# Refining a nanobody against a DUF302 domain, edit by edit

Target, a DUF302 domain-containing protein from Rhodobacterales: MVTRESPYSVLVTIDRLSQVVTEAGGRVFARIDHAQGARAVSMDLRPTELLIFGNPQLGTPVMQMSQTVGLDLPLRALAWEDEDGTVYLSHPRAEAIVFIHGIDPESEDVQRINTVVDNLISQALAEE
Starting binder, a 112-residue nanobody: EVQLVESGGGLVQAGGSLRLSCVASGITLINGILAWYRQPPGNERDWVATILSGRTSYADSVKGRFTVSRDNAKNTLYLQMNSLEPEDTATYYCWDQKALIWGQGTLVTVSS

Predicted structure:
Amino acid sequence: MVTRESPYSVLVTIDRLSQVVTEAGGRVFARIDHAQGARAVSMDLRPTELLIFGNPQLGTPVMQMSQTVGLDLPLRALAWEDEDGTVYLSHPRAEAIVFIHGIDPESEDVQRINTVVDNLISQALAEE
Amino acid sequence: EVQLVESGGGLVQAGGSLRLSCVASGITLINGILAWYRQPPGNERDWVATILSGRTSYADSVKGRFTVSRDNAKNTLYLQMNSLEPEDTATYYCWDQKALIWGQGTLVTVSS
Repeated sequence: MVTRESPYSVLVTIDRLSQVVTEAGGRVFARIDHAQGARAVSMDLRPTELLIFGNPQLGTPVMQMSQTVGLDLPLRALAWEDEDGTVYLSHPRAEAIVFIHGIDPESEDVQRINTVVDNLISQALAEE
Repeated sequence: EVQLVESGGGLVQAGGSLRLSCVASGITLINGILAWYRQPPGNERDWVATILSGRTSYADSVKGRFTVSRDNAKNTLYLQMNSLEPEDTATYYCWDQKALIWGQGTLVTVSS
């Protein structure tokens, strides 16, 4: 798990990541606002939002090694606010994504996921 | 044939400057994420800088000293390296995220 501090709100963090994914040639599949889900059942949750995104060129080689990794794809990143109001952006490392599927975590196809995600996150969190 | 070719590396004294270039062929660099990485001798490849459109980001170790830029007309990515330190010694690689490819690298040696 990699967690980085965001200088933006949860909403803006996910908006920026969604825009960066699209600009980089990827696809956004879904946004899931967990705090909104909590409110729908009359419960409280600090801002928490998931982005689901991917690129078949990135994911297909890994699924060719084990189709079951499709259970843990496409990629995910979670923006969340702690009790002090600090916002974070968290995502799994590629090694963690493939771990239960018996795929070599050191393979180039697996490590390429980390390169792609690291650059997306860095751009989403960049200050202008 | 899609290729990235880095150039501009060499031997420089501490405190000096170099500008690296990464020229693409078979692909345009206009859209997408471009990045510089470096691999110090005997170590893993480390992230240096990323650019998307006009937005840039840098590793803490190079902030204020390095500048990444893009010249779309020349299909070239640049890394301006100032105030070089011996710890900056590495093979520098460019990365094109749209094509998921690395360049072949250019060696930078910073002597004390």

Nothing described here has been made or tested in a laboratory: structures and binding effects alike are computed predictions. Residue numbers simply count along each chain.

The binder sits on a mostly helical surface of the target. In the starting model, CDR1 contributes I33, which packs against the target's A24, N119 and L120. In CDR2, T50 hydrogen-bonds to N119, L52 packs on V20, E23 and Q123, and R55 forms salt bridges with E23 and E128, although the target's R16, also positive, is close by. S57 rests on S122. In CDR3, W95 packs on R112 and T115, Q97 reaches V116 and N119, and L100 covers Q57 and R112. Framework residues Y37, W47 and W102 add contacts with T115, N119 and S122.

Each step tries its edits on the running best, the strongest predicted design so far. Try guessing each outcome from the heading.

## Step 1: I33→L and L34→M

With I33→L and L34→M, both in CDR1, the overall complex seems more tightly bound in the model, so both edits are carried forward. L33 keeps its packing on the target's A24 and N119 but loses L120. Residue 34 has no steady target contact before or after. Nearby, W47 gains a hydrogen bond to N119 while Q97 loses one. Leucine and isoleucine are equally greasy and alike in size, and these mixed changes don't clearly explain the gain.

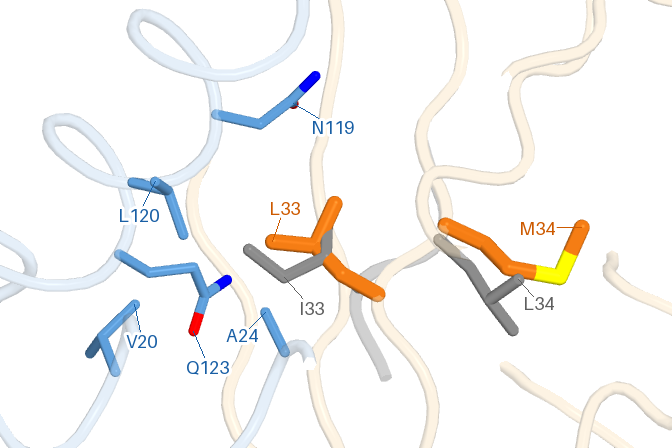
I33→L and L34→M near target residues A24, N119 and L120; old side chains are gray, new ones orange and target residues blue. Only one of the repeated predictions is pictured each time, with dashes for its possible hydrogen bonds; the text goes by what most predictions agree on, which may be fewer bonds.

## Step 2: A35→T and T56→Y

Once the A35→T and T56→Y variant is adopted, the binder is predicted to bind the target more loosely; the running best stands. In CDR1, A35 only grazes the target's N119, whereas T35 packs on it and hydrogen-bonds to it. But W47 and T50 both lose their hydrogen bonds to N119, so the new polar contact probably displaces better ones. In CDR2, Y56 gains no firm contact despite its size.

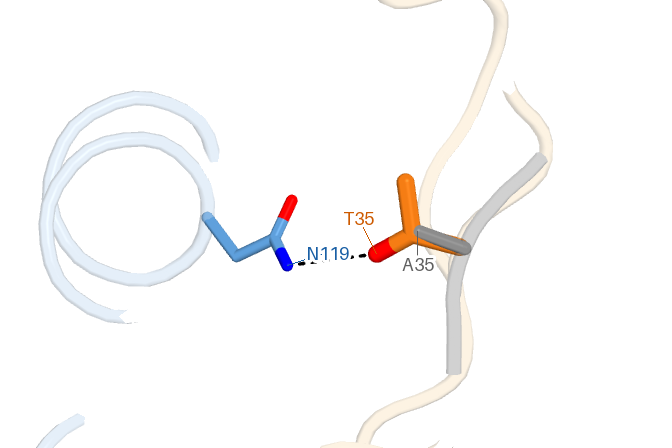
A35→T beside the target's N119.

## Step 3: T50→N and R55→L

My guess is that T50→N plus R55→L, both in CDR2, weakens the predicted binding, so neither is kept. T50 bonds to N119 and packs on N119 and Q123; N50 keeps only a hydrogen bond, now to the backbone of N119. L55 retains the bond from its own backbone to Q123 but loses R55's salt bridge with E23. Leucine has no charge to offer that acidic residue, which probably contributes, though the two edits can't be separated.

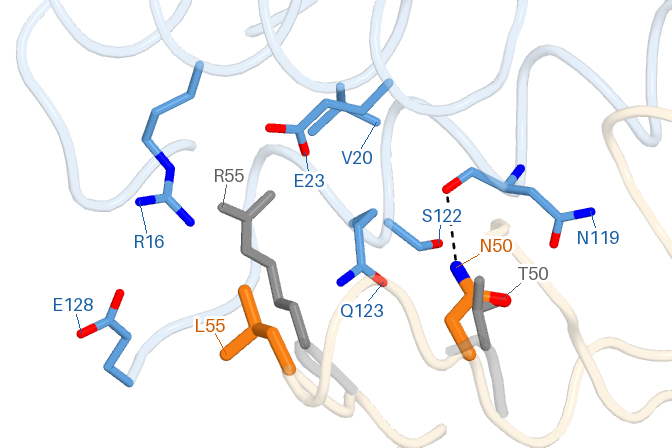
T50→N and R55→L, with target residues E23, N119 and Q123 among those drawn.

## Step 4: A35→P and R55→I

With A35→P and R55→I, the overall complex seems far more loosely bound, by prediction, and the running best is unchanged. The model finds no placement it can trust, so there are no new contacts to compare. What is at stake is clear from the old ones: A35 lies lightly against N119, and R55 pairs with E23. Isoleucine can't make that charge pair, a likely part of the loss, but proline at 35 may matter as much.

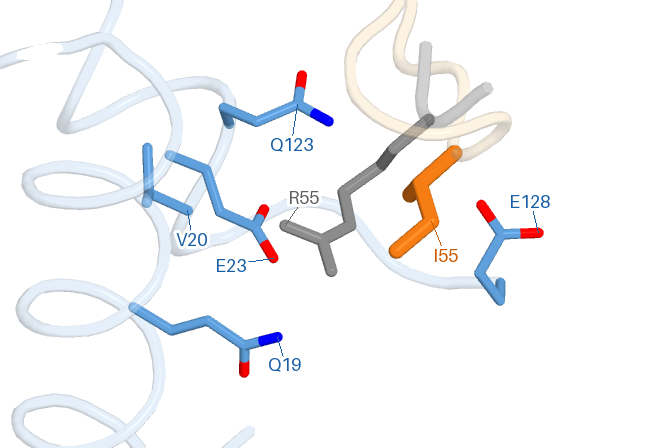
R55→I, with target residues V20, E23 and Q123 among those drawn.

## Step 5: I51→L and Q97→L

Once the I51→L and Q97→L variant is adopted, the binder is predicted to bind the target far more loosely. It is set aside. I51, in CDR2, makes only slight contact with Q123. Q97, in CDR3, packs on V116, and its side chain hydrogen-bonds to that residue's backbone. Leucine can't make such a bond, but the modelled complex has no dependable arrangement, so the contacts can't show whether this loss is decisive.

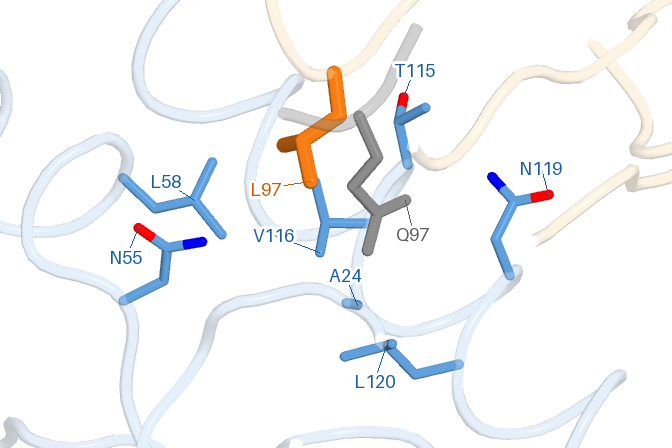
Q97→L, with target residues A24, V116 and N119 among those drawn.

## Step 6: R55→N and K98→R

My guess is that R55→N plus K98→R greatly weakens the predicted binding, and the running best stays. Asparagine is polar but uncharged, so it can't replace R55's salt bridge with E23; that probably hurts. K98→R, in CDR3, keeps the positive charge at a position that only brushes Q57. Again the binder has no reliable position on the target, so K98→R can't be cleared of blame.

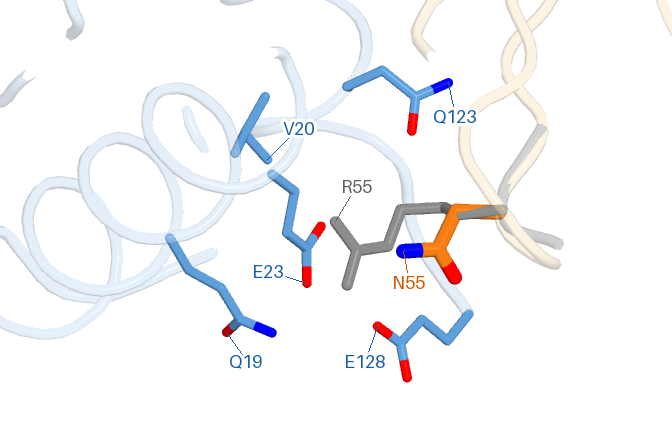
R55→N laid onto the earlier design's pose, near target residues E23, Q123 and E128.

## Step 7: A35→L and L100→Y

With A35→L and L100→Y, the overall complex seems far more loosely bound in the prediction, so neither edit is kept. L100, in CDR3, packs on the target's Q57, L58 and R112, and its backbone hydrogen-bonds to R112. Both replacements are larger than the residues they remove, and crowding is a plausible cause. With the predicted docking unsettled, the two positions can't be told apart.

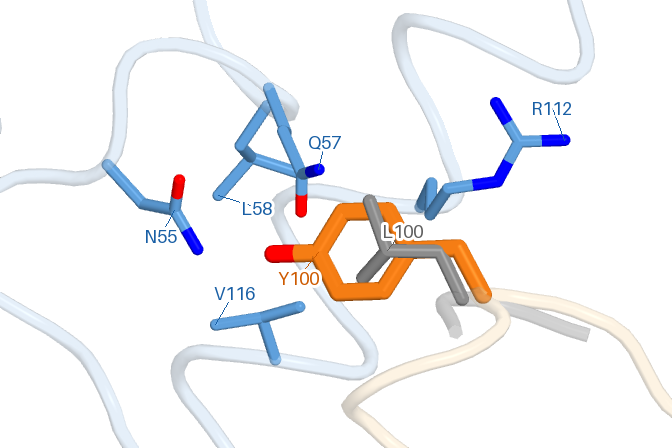
L100→Y laid onto the earlier design's pose, near target residues Q57, L58 and R112.

## Step 8: W95→G and L100→V

Once the W95→G and L100→V variant is adopted, the binder is predicted to bind the target far more loosely, and the running best holds. W95 spreads a broad aromatic ring over R112 and T115; glycine has no side chain to do so, which probably costs a good deal. Valine stays greasy but is shorter than leucine. No trustworthy pose emerges to divide the loss between them.

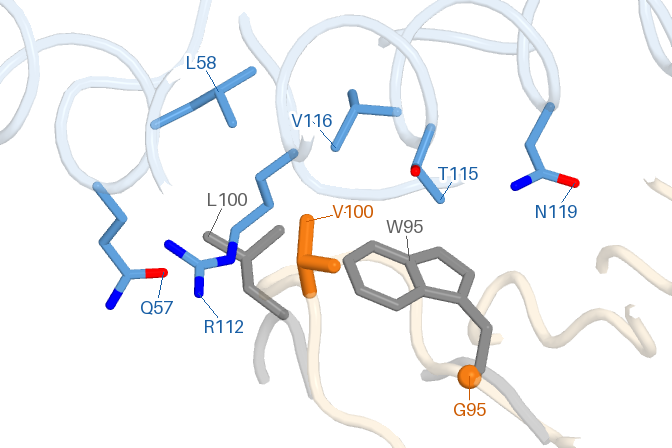
W95→G and L100→V laid onto the earlier design's pose, with target residues Q57, R112 and T115 among those drawn.

## Step 9: T50→I and L52→F

My guess is that T50→I plus L52→F weakens the predicted binding, so the pair is dropped. I50 still packs on N119 and Q123 but loses the hydrogen bonds to both, and its greasy side chain has no means of restoring the one to N119. F52 keeps all of L52's contacts and adds A24. Elsewhere, L33 leaves A24, Y37 leaves T115 and W47 loses its bond to N119. The added packing doesn't make up for these losses.

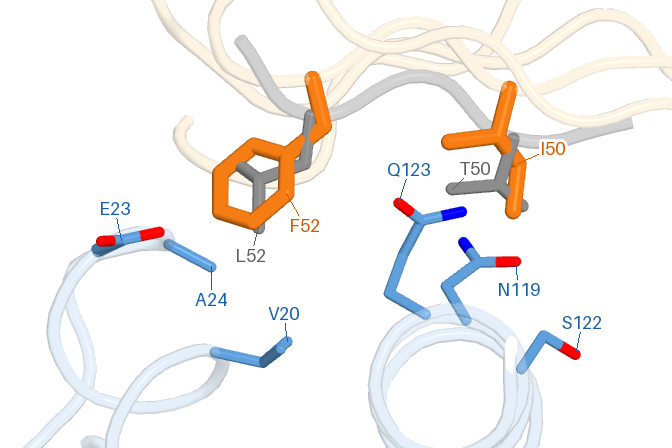
T50→I and L52→F, with target residues V20, A24 and N119 among those drawn.

## Step 10: L52→F and Q97→P

With L52→F and Q97→P, the overall complex seems far more loosely bound, as modelled, and the running best remains. Proline can't supply the side-chain hydrogen bond that Q97 makes to V116's backbone, and its rigid ring may also disturb CDR3. The computed pose is too uncertain to test either idea, or to show what F52 does here.

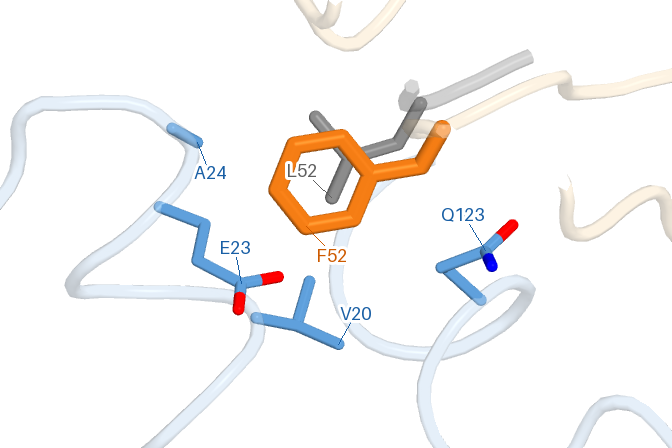
L52→F near target residues V20, E23, A24 and Q123.

## Step 11: I51→R and R55→G

Once the I51→R and R55→G variant is adopted, the binder is predicted to bind the target far more loosely; neither edit is carried forward. This time the contacts are readable. R51 merely skims Q123, as I51 does. G55 loses both the salt bridge with E23 and the backbone hydrogen bond to Q123. Losing the charge pair is the likeliest cost, though the extra positive charge at 51 could add to it.

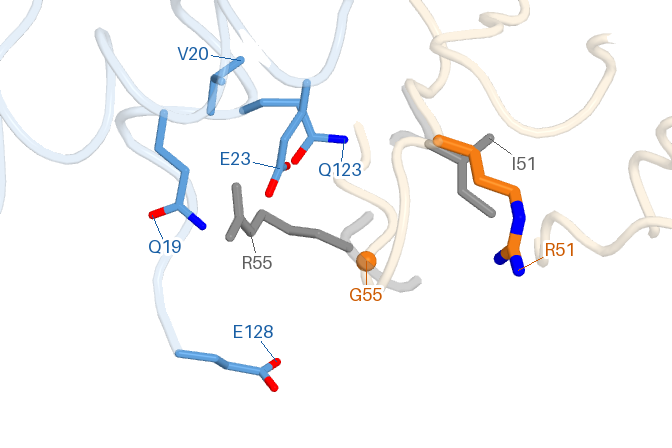
I51→R and R55→G, with target residues E23, Q123 and E128 among those drawn.

## Step 12: M34→L and Q97→F

My guess is that M34→L plus Q97→F greatly weakens the predicted binding, so the running best keeps M34 and Q97. M34 has no steady target contact to lose. F97 would exchange Q97's polar link to V116 for an aromatic ring, but the model can't place this binder firmly. The contacts therefore don't say which edit does the damage.

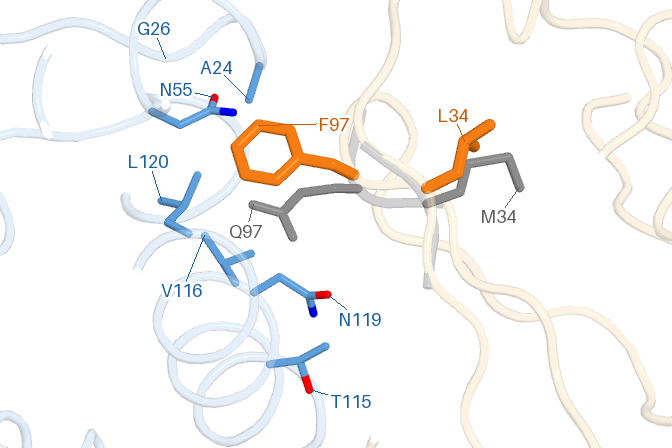
M34→L and Q97→F, with target residues A24, N55 and V116 among those drawn.

## Step 13: L29→I and Q97→F

With L29→I and Q97→F, the overall complex seems more tightly bound in the model, and both edits join the running best. F97 gives up the hydrogen bond to V116's backbone but packs on A24, G25, N55 and V116. W95 moves from R112 towards V116 and N119, and L33 regains L120. The larger aromatic surface probably helps. Residue 29, in CDR1, touches nothing steadily, though its share isn't isolated. The same Q97→F fares badly beside M34→L, so its surroundings seem to matter.

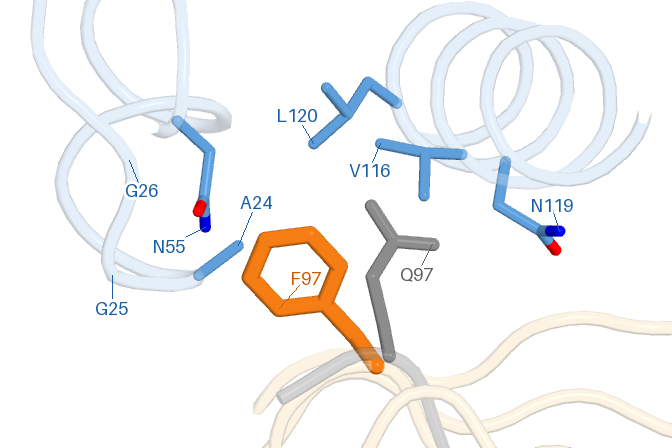
Q97→F, with target residues A24, G25, N55 and V116 among those drawn.

## Step 14: I51→V and R55→I

Once the I51→V and R55→I variant is adopted, the binder is predicted to bind the target more loosely, so the running best stands. I55 keeps its backbone bond to Q123 but loses the salt bridges that R55 makes with E23 and E128, a probable source of the loss. V51 still barely meets Q123. F97 gains L120, while L33 loses it, Y37 leaves T115 and T50 loses its backbone bond to Q123.

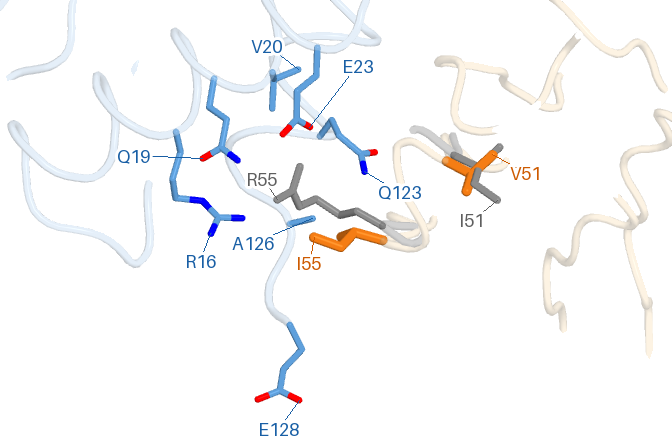
I51→V and R55→I, with target residues E23, Q123 and E128 among those drawn.

## Step 15: I30→G and S53→G

My guess is that I30→G plus S53→G leaves the predicted binding about unchanged, and the running best is kept as it was. Neither I30, in CDR1, nor S53, in CDR2, has a steady target contact, and neither glycine gains one. The only shift is that F97 loses G25. Trimming side chains that don't meet the target probably costs little.

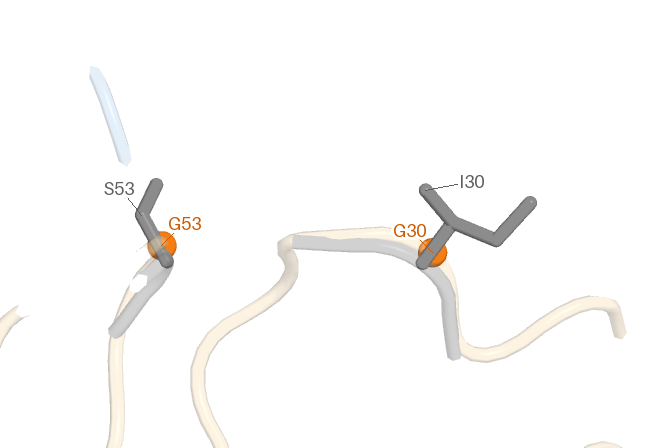
I30→G and S53→G, with no target residue close enough to be drawn.

## Step 16: I29→L and S57→T

With I29→L and S57→T, the overall complex seems more tightly bound, by prediction, and both edits are carried forward. I29→L restores the starting residue, and position 29 still makes no steady contact. In CDR2, S57 packs on S122 and hydrogen-bonds to Q123; T57 keeps both, adds a hydrogen bond to S122 and packs on A126. Threonine retains serine's hydroxyl and adds a methyl group, which probably accounts for the extra packing.

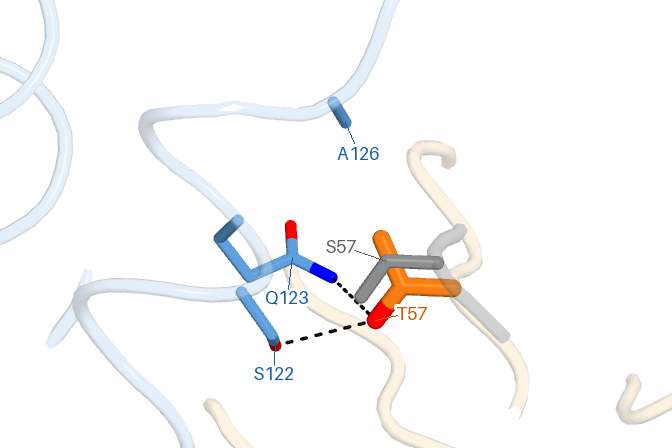
S57→T near target residues S122, Q123 and A126.

## Step 17: T57→N and L100→T

Once the T57→N and L100→T variant is adopted, the binder is predicted to bind the target far more loosely, so neither edit is kept. N57 exchanges its contacts with S122, Q123 and A126 for one hydrogen bond to N119. T100 keeps Q57 but loses R112, probably because it offers less greasy surface than leucine. The whole pose shifts too: L33 gains a backbone bond to A24 and packing on V116, and W47 meets T115, but Y37 loses both T115 and N119.

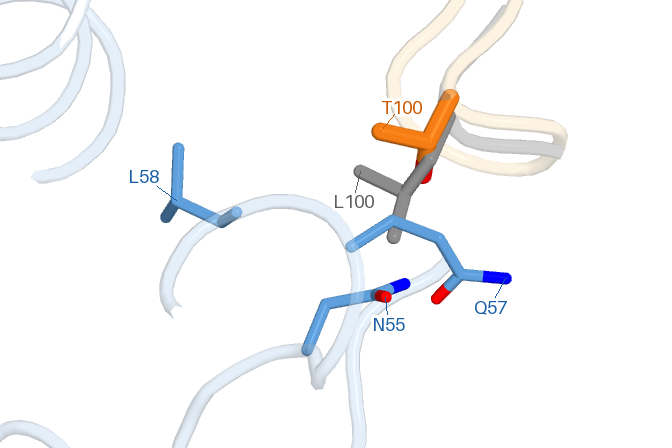
L100→T, with the old binder laid onto the new pose, near target residues N55, Q57 and L58.

## The final design

The best design is the one reached at step 16. It differs from the start by I33→L, L34→M, S57→T and Q97→F, and its predicted binding is far stronger.

Final binder: EVQLVESGGGLVQAGGSLRLSCVASGITLINGLMAWYRQPPGNERDWVATILSGRTTYADSVKGRFTVSRDNAKNTLYLQMNSLEPEDTATYYCWDFKALIWGQGTLVTVSS

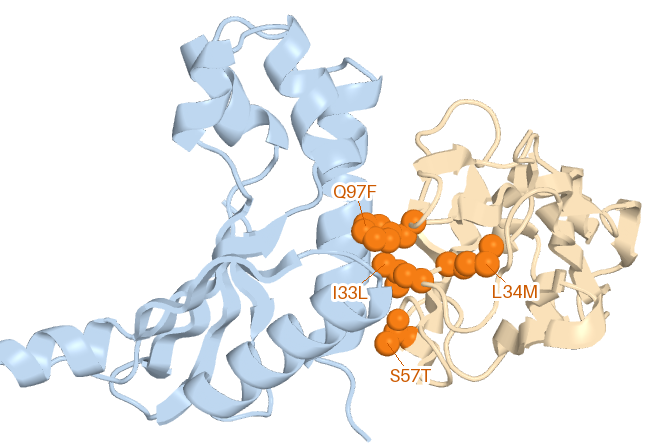
The whole final complex, target pale blue and binder pale orange, with side chains that differ from the start as orange spheres.

## What this target wants from a binder

The predictions favor a positive charge at position 55, facing the target's E23. Leucine, isoleucine, asparagine and glycine all lose there, though always alongside another edit. Position 50 favors threonine, which both packs and hydrogen-bonds around N119 and Q123; asparagine and isoleucine each give up part of that. Position 57 favors a small side chain with a hydroxyl, threonine above serine, against S122, Q123 and A126.

In CDR3, position 97 favors a broad aromatic ring over A24, G25, N55 and V116, apparently with M34 kept behind it. Leucine and proline fare poorly there. Position 100 favors leucine against Q57 and R112: tyrosine, valine and threonine all accompany large predicted losses. W95 looks worth keeping, though only glycine is tried in its place.

In CDR1, leucine at 33 suits the patch formed by A24, N119 and L120, and position 35 is best left as alanine, since threonine, proline and leucine all accompany losses. Leucine at 52 also looks safe; phenylalanine reaches more of the target but never appears in a winning pair. Y37, W47 and W102 support the interface but are never varied, so their best side chains remain open.

Above all, avoid removing the charge at 55, disturbing the hydrogen bonds around N119, or judging an edit by its new contacts alone.